# Nanobody replacements against ParE

The target is plasmid stabilization system protein ParE from Flavobacterium.

Target sequence: MEKRIVYTPSFENYLIDLITILFFEEYFSYIENAEKYVIALRDEIEKYIDVRQHYKTPKFLSQYGSYFIVVSLNNKTSWYVFFDQRDQRYLVQYITNNHMEEANSLTLS

Starting nanobody, numbered sequentially along the chain: QWQLVESGGGLVQAGGSLRLSCTASGFTFSKSGLGWYRQTAGNEREWVALIFPNGSTLYADSVKGRFTISRDNAKNTVYLQMNSLKPEDTAVYYCTAYYYSPPRGRLDTYWGQGTPVTVSS

In silico complex, binder last:
């Protein structure tokens, strides 16, 4: 059965905020097209959500799902994607990256 | 004082078009990210479209192909052209501006008061 992924409105708002910060801080000339970046990031999530190791979400983020995966588009930014799973259905509720302070608790060595 | 003023909202029939405008004052418009959000009663605000200082754009999937965001730096104005409107597009539309302040190291977000849009079937 083919997987189904649903993104919550709060996930979308968090992603947009993080993309905006990324564009301003260090990647204006490096990230020339925001749409292509977002498409590539969603493609990585869809490709790996059912094949990469599901890490347990720490308690302080547990409202956003029981598990998270790590995806990357380059060697500078790691994205942490939080979700709940039931069978082949994935509810993706939160996203952060390694540039945010909360991600210090997500470092997996 | 940073100020964003929306205009162009109103009542339109399904399938129709509407152009929203948002004029900004009190900040450096050309260096700001600009966007549109919308909100229905009892729900969170939902992003609709965003345009960066470098001209790159993003659209929510629900409006892609129907809405176009653009900016006119000479007039300090951001636009949202809304075509093929559906009843589901009924909401209060908010203009936003994003300004990054290097001394503070954070993104400042500014909001207008909103302009209501109603799409009748």
């Amino acid at each position: 059965m083919e997987k189904r992924i649903v993104y919550t409105p709060s996930f979308e708002n968090y992603l947009i905020d993080l993309i905006t910060i990324l564009f301003f801080e260090e990647y204006f000339s490096y990230i020339e097209n925001a749409e292509k970046y977002v498409i590539a990031l969603r493609d990585e999530i869809e490709k790996y959500i059912d094949v990469r190791q599901h890490y347990k979400t720490p308690k302080f983020l547990s409202q956003y799902g029981s598990y998270f995966i790590v995806v990357s588009l380059n060697n500078k930014t790691s994205w942490y994607v939080f979700f709940d799973q039931r069978d082949q259905r994935y509810l993706v509720q939160y996203i952060t990256n390694n540039h945010m302070e909360e991600a210090n608790s997500l470092t997996l060595s | 004082q940073w100020q964003l003023v929306e205009s162009g909202g109103g009542l339109v029939q399904a399938g129709g078009s509407l152009r929203l405008s948002c004029t900004a004052s009190g900040f450096t418009f050309s260096k700001s990210g600009l966007g549109w959000y919308r909100q229905t009663a009892g729900n969170e605000r939902e992003w609709v479209a965003l345009i960066f200082p470098n001209g790159s754009t993003l659209y929510a999937d629900s409006v892609k192909g129907r809405f176009t965001i653009s900016r006119d730096n000479a007039k300090n104005t951001v636009y949202l052209q809304m075509n093929s409107l559906k009843p589901e597009d009924t909401a209060v539309y908010y203009c936003t501006a994003y300004y990054y302040s290097p001394p503070r190291g954070r993104l400042d977000t500014y909001w207008g008061q909103g302009t209501p849009v109603t799409v009748s079937s």

All structures here are computed, and every verdict on binding comes from a prediction rather than a measurement.

1. What does F52G, in the binder's CDR2, do to the starting design? It is predicted to be strongly deleterious. F52 rests against target T20, F23 and A34, whereas the glycine variant cannot be placed reliably on the target. Removing the side chain probably leaves this largely nonpolar patch uncovered. The starting design remains the incumbent.

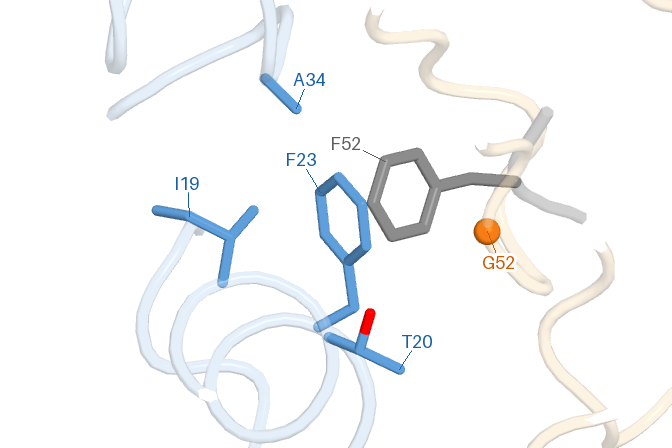
F52G beside target I19, T20, F23 and A34, with the old side chain in gray, the new residue in orange and target residues in blue. These views use one predicted model apiece and draw its polar contacts as dashes; the text goes by what most predictions agree on, which may be fewer bonds.

2. How does S56P in CDR2 fare? This replacement is expected to reduce affinity. S56 forms a hydrogen bond to the backbone of target A34, and with proline no dependable binding geometry emerges. Proline lacks the hydroxyl and restricts the binder's backbone, either of which could unsettle the loop.

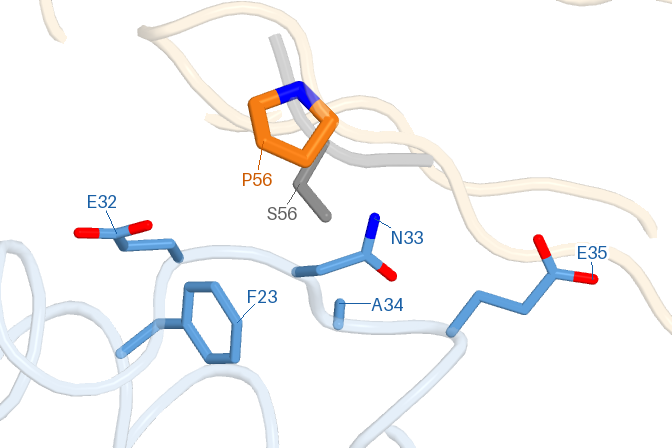
S56P overlaid on the earlier pose, near target F23, E32, N33, A34 and E35.

3. What follows from P53Y, also in CDR2? The design is expected to have lower affinity than the incumbent. P53 lies against the ring of target F24, but the tyrosine variant's placement is uncertain. Although two aromatic rings can pair well, this site may favor proline's compact shape or the bend it gives the loop.

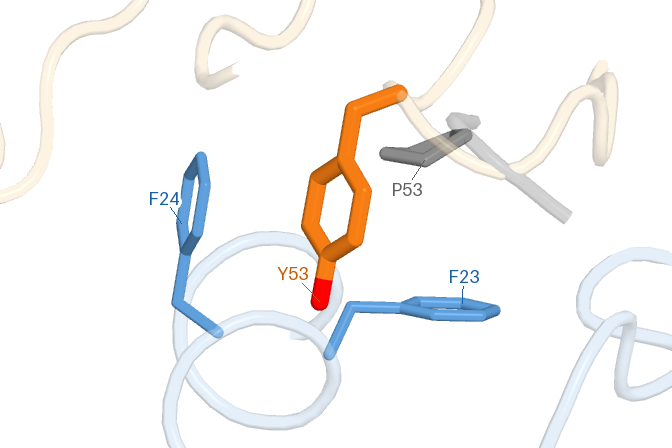
P53Y with target F23 and F24.

4. What is the effect of L58F in CDR2? A large reduction in affinity is expected. L58 fits against target A34, E35 and V38, while the phenylalanine variant yields no trustworthy complex. Both side chains are hydrophobic, so the likely difficulty is shape: a broad, rigid ring may not fit where leucine does.

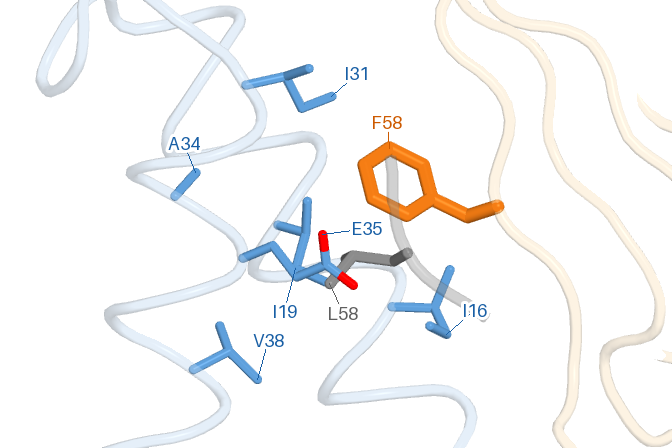
L58F among target I16, I19, I31, A34, E35 and V38.

5. How do S56V and L58I in CDR2 perform together with Y98T and Y100F in CDR3? The combination is predicted to be strongly deleterious. In the incumbent, S56 bonds to the backbone of target A34, L58 meets target A34, E35 and V38, Y98 covers target T20, and Y100 lies against target F24 and E25. The new contacts cannot be assigned with confidence. Lost hydroxyls at binder positions 56 and 100 could matter, as could altered packing, but no replacement can be singled out.

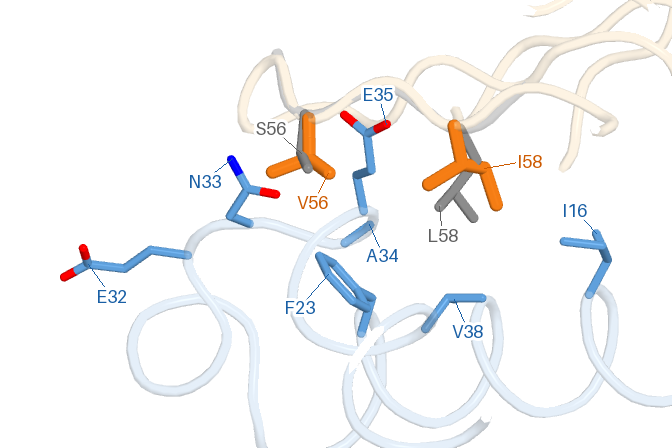
L58I and S56V overlaid on the earlier pose, near target I16, F23, A34, E35 and V38.

6. What happens with N54R in CDR2? Affinity is expected to fall sharply. N54 only grazes target F23, F28, I31 and E32, yet the arginine variant has no well-defined position on the target. A long, positively charged side chain may be hard to accommodate here, though such faint original contacts do not explain the size of the loss.

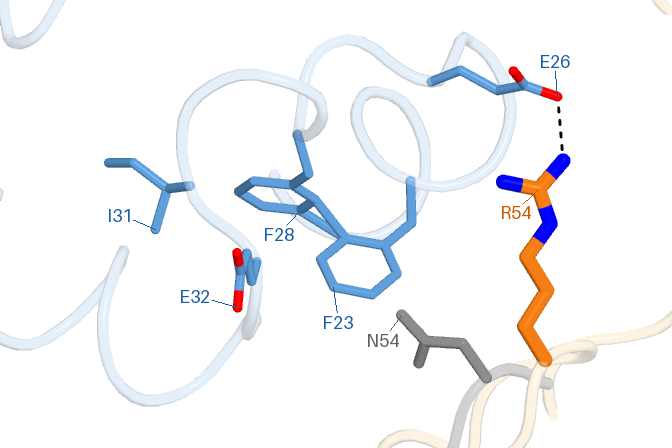
N54R with target F23, E26, F28, I31 and E32.

7. How does F52D in CDR2 compare with the incumbent? It is predicted to be highly deleterious. The ring that covers target T20, F23 and A34 is gone, and no reliable arrangement takes its place. Burying a carboxylate against nonpolar groups is generally costly. Together with the glycine result, this suggests that binder position 52 needs a hydrophobic side chain.

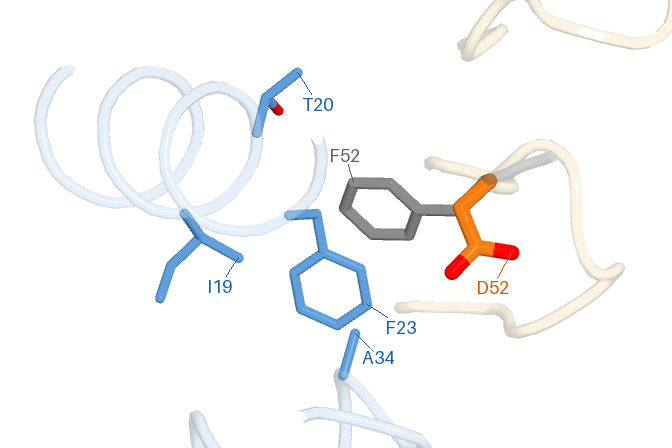
F52D overlaid on the earlier pose, beside target I19, T20, F23 and A34.

8. What comes of combining K31R and G33A in CDR1 with N54D and G55D in CDR2? The set is predicted to be deleterious. Beforehand, K31 and G33 brush target F24, N54 skims target F23, F28, I31 and E32, and G55 has no consistent partner. The variant's placement is too uncertain to show new contacts. Replacing glycines can strain a loop, but this design cannot separate that possibility from the effect of added charge.

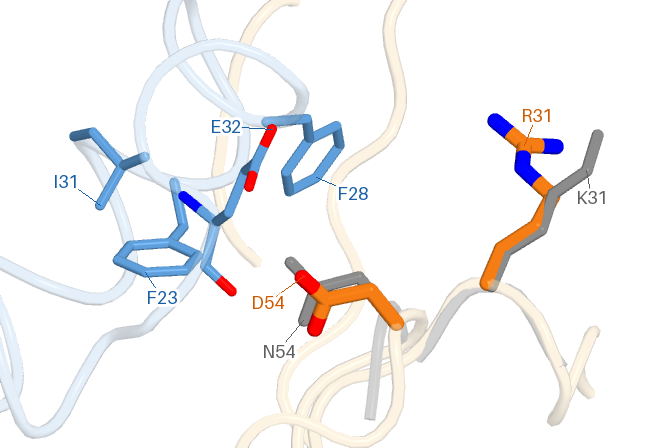
N54D and K31R overlaid on the earlier pose, with target F23, F28, I31 and E32.

9. What is the result of S32I in CDR1 plus L50Y, S56Y and T57K in CDR2? Together they are expected to reduce affinity greatly. In the incumbent, L50 sits against target I16 and S56 bonds to the backbone of target A34. S32 lightly meets target F24, as T57 does target A34 and E35. Every replacement adds bulk, and the variant finds no convincing fit, so crowding is plausible, although its source is unresolved.

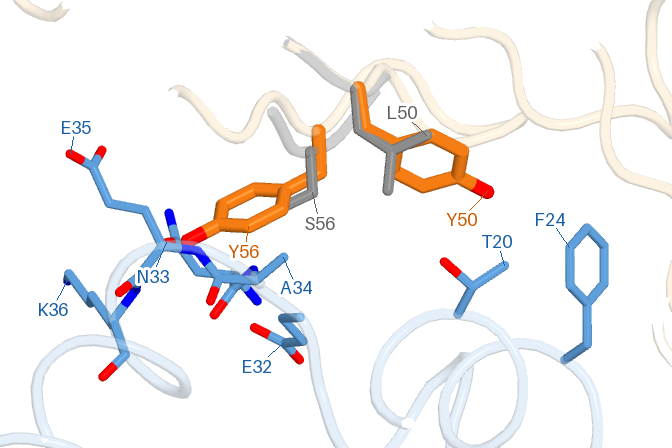
L50Y and S56Y overlaid on the earlier pose, near target T20, F24, E32, A34 and E35.

10. What does Y100F in CDR3 do alone? The replacement is predicted to be deleterious. Y100 lies against target F24 and E25, while the phenylalanine variant cannot be positioned with assurance. Only the hydroxyl is removed, which suggests that a polar tip is useful beside the target's glutamate.

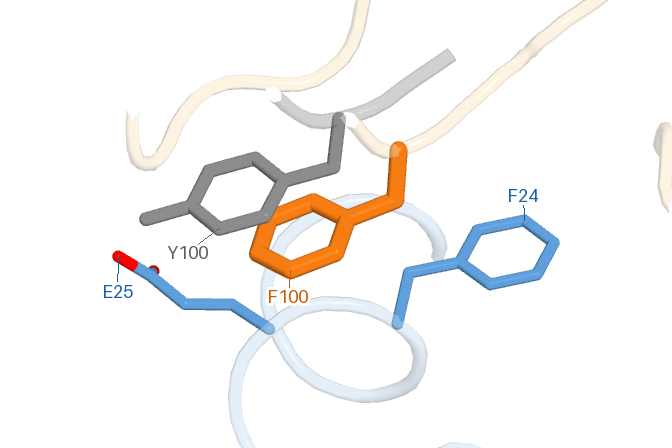
Y100F with target F24 and E25.

11. How does the binder respond to P53N in CDR2? Its affinity is expected to decrease. The contact between P53 and target F24 gives way to an uncertain complex. Asparagine is far smaller than the tyrosine of design 3, so excess bulk is an unlikely explanation for both results. Proline's nonpolar ring or its backbone constraint is more probably what both variants miss.

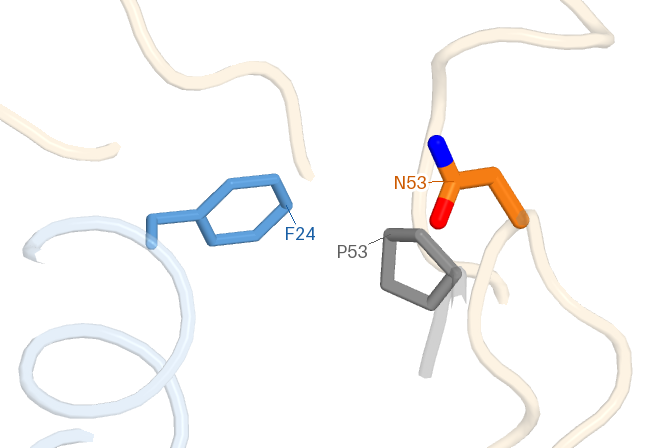
P53N beside target F24.

12. What does G33A in CDR1 do alone? It is predicted to be beneficial, and this design becomes the incumbent. Where glycine scarcely reaches target F24, alanine settles against it, probably filling a small gap with its methyl group. The same replacement is part of design 8, which shows how an unfavorable combination can conceal a useful member.

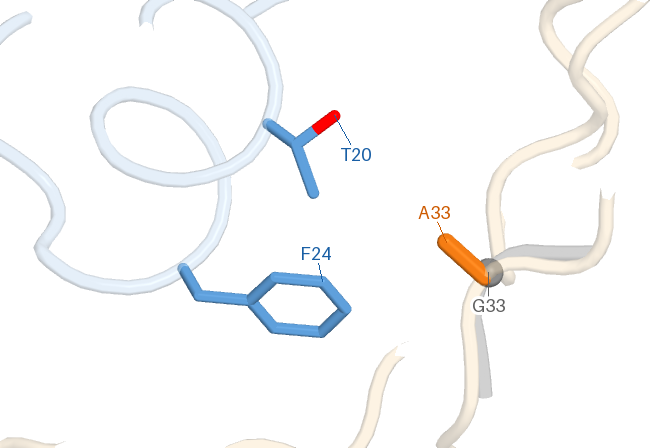
G33A with target T20 and F24.

13. With A33 in place, how do S32T in CDR1, N54E and L58I in CDR2, and Y100D in CDR3 fare? The combination is predicted to be neutral, so the incumbent stays. The modelled binder, however, sits differently. Its residue 54 trades contact with target F23 and a hydrogen bond to the target I31 backbone for salt bridges with target R4 and R89. Residue 58 moves from target A34, E35 and V38 to Q85 and R89. Residue 100 leaves target F24 and E25 to skim R4, I5, V6 and R42, and residue 32 loses its faint contact with target F24. A similar outcome in another pose does not show that the original site tolerates these replacements.

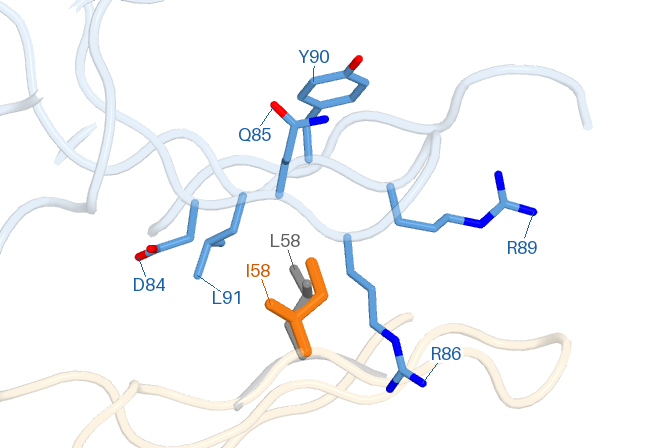
L58I with the old binder overlaid on the new pose, near target D84, Q85, R86, R89, Y90 and L91.

14. What does Y100F in CDR3 do when the binder carries A33? Here it is expected to reduce affinity substantially. Y100 again rests on target F24 and E25, and again the phenylalanine variant lacks a dependable placement. A loss in both backgrounds strengthens the inference that the hydroxyl matters on this face of the target.

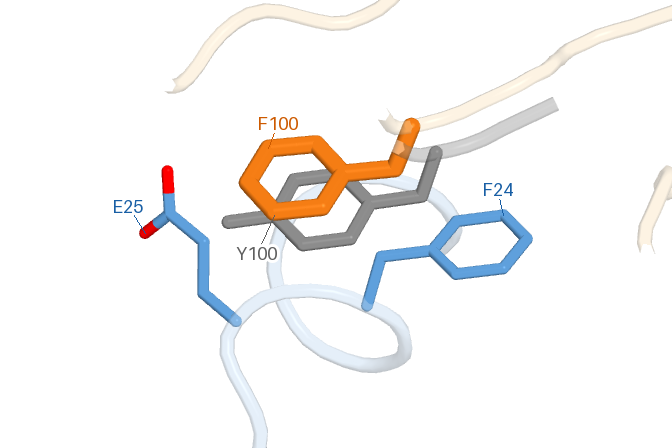
Y100F next to target F24 and E25.

15. What is the effect of Y98K in CDR3? It is expected to enhance affinity, and K98 joins A33 in the incumbent. Tyrosine contacts target T20; lysine keeps that contact and adds a salt bridge to target D17. Binder L107 also comes to rest against D17. Lysine seems to suit the site because its hydrocarbon stem can lie along the threonine while its charged end reaches the aspartate.

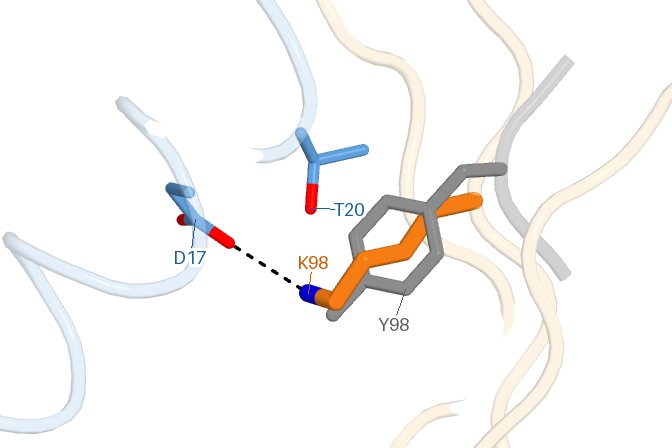
Y98K with target D17 and T20.

16. How does S56R in CDR2 affect this incumbent? The replacement is predicted to be strongly deleterious. S56 now only brushes target E32 and A34, whereas arginine lies against target I31 and forms a salt bridge with target E35. Elsewhere, binder L58 gains target I19 but loses A34, and the salt bridge between binder D61 and target R42 disappears. Making room for arginine appears to shift the binder, at a cost that its new contacts do not repay.

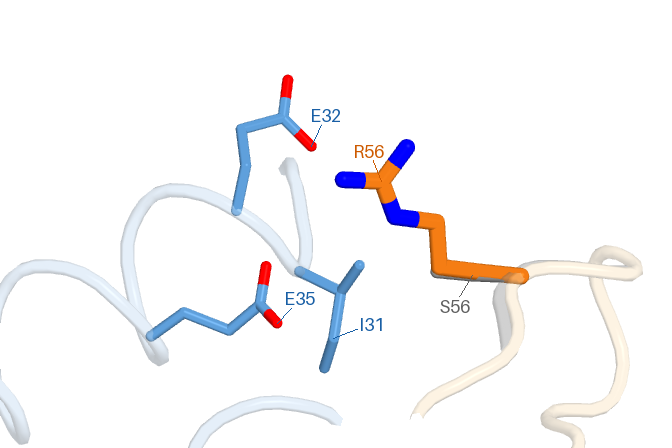
S56R with the old binder overlaid on the new pose, beside target I31, E32 and E35.

17. What follows from G105H in CDR3? Affinity is expected to stay about the same, and the incumbent keeps its glycine. Both residues make only glancing contact with target E25. The added ring apparently finds little to grip or to collide with at this edge of the interface.

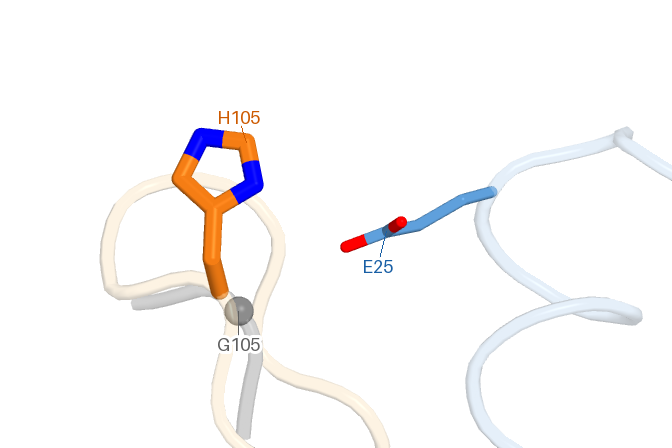
G105H near target E25.

18. What happens when F52L and N54D in CDR2 accompany S101D and P102Y in CDR3? The set is predicted to be beneficial, and all four replacements enter the incumbent. L52 keeps contact with target F23 but gives up T20, D54 rests on target F23 as asparagine does, and binder position 101 remains without a steady partner. Unlike the unengaged P102, Y102 lies against target F24 and forms a hydrogen bond to its backbone. Binder E46 also gains contact with target P9, and binder L50 and L58 with target I16. The new tyrosine is a plausible contributor, but no design isolates it.

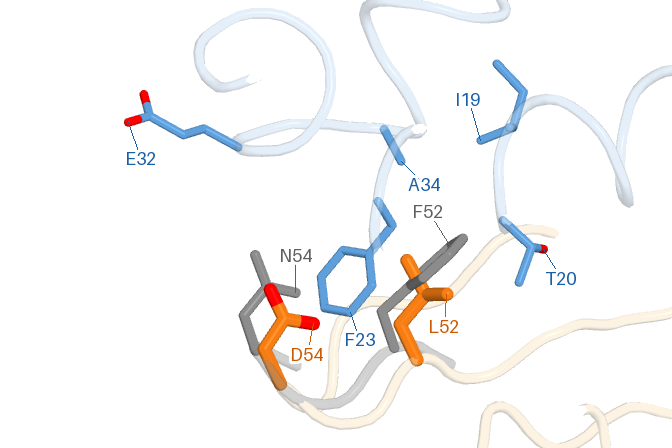
F52L and N54D with target I19, T20, F23, E32 and A34.

19. How does L50Y in CDR2 fare alone? A steep drop in affinity is expected, so the incumbent stands. Tyrosine meets target I16 just as leucine does, but binder L52, S56 and L58 all pick up contact with target I31, and L58 loses target A34. The larger ring probably displaces CDR2 from its preferred seat, even though the local contact survives.

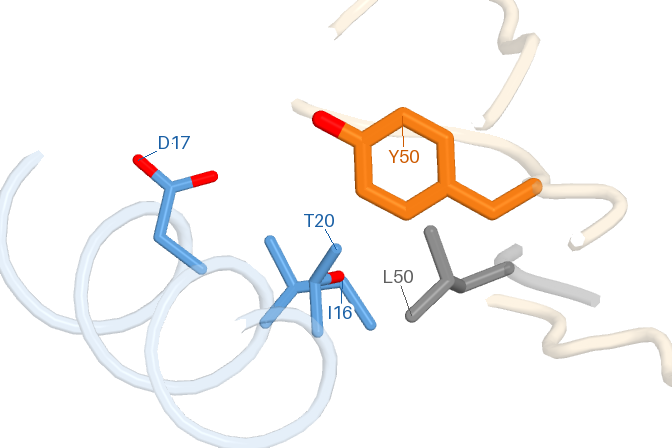
L50Y with target I16, D17 and T20.

The best design overall is design 18, which carries G33A, F52L, N54D, Y98K, S101D and P102Y. It is expected to have much higher affinity than the starting nanobody, and its interface is modelled with moderate confidence.

Final sequence: QWQLVESGGGLVQAGGSLRLSCTASGFTFSKSALGWYRQTAGNEREWVALILPDGSTLYADSVKGRFTISRDNAKNTVYLQMNSLKPEDTAVYYCTAKYYDYPRGRLDTYWGQGTPVTVSS

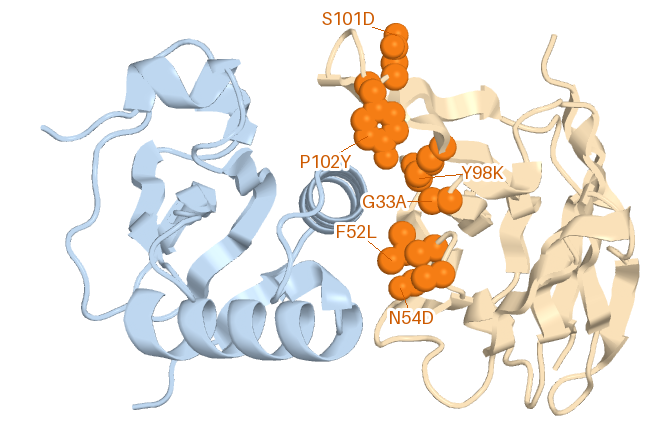
The whole final complex, with the target in pale blue, the binder in pale orange and side chains that differ from the start as orange spheres.

The predictions favor a binder that covers the nonpolar parts of ParE's helices with closely fitting side chains. Around target F23 and F24, that means alanine at binder position 33, proline at 53 and a hydrophobic residue at 52, with D54 and Y102 supported only as part of a combination. Binder L50 and L58 cover target I16, with L58 also reaching A34 and E35, while binder L107 spans target D17, T20, I21 and F24. Framework residues Y37 and E44 through W47 meet the target stretch from P9 to I16, though no replacement tests them.

Beside this nonpolar surface, the predictions favor matched polar groups: lysine at binder position 98 for target D17, and tyrosine at 100, which forms a hydrogen bond to target E25 in the final model. The salt bridge from binder D61 to target R42 also appears worth keeping. They disfavor glycine or aspartate at binder position 52, tyrosine or asparagine at 53, aromatic bulk at 50 or 58, arginine at 54, proline or arginine in place of the small S56, and removal of the Y100 hydroxyl.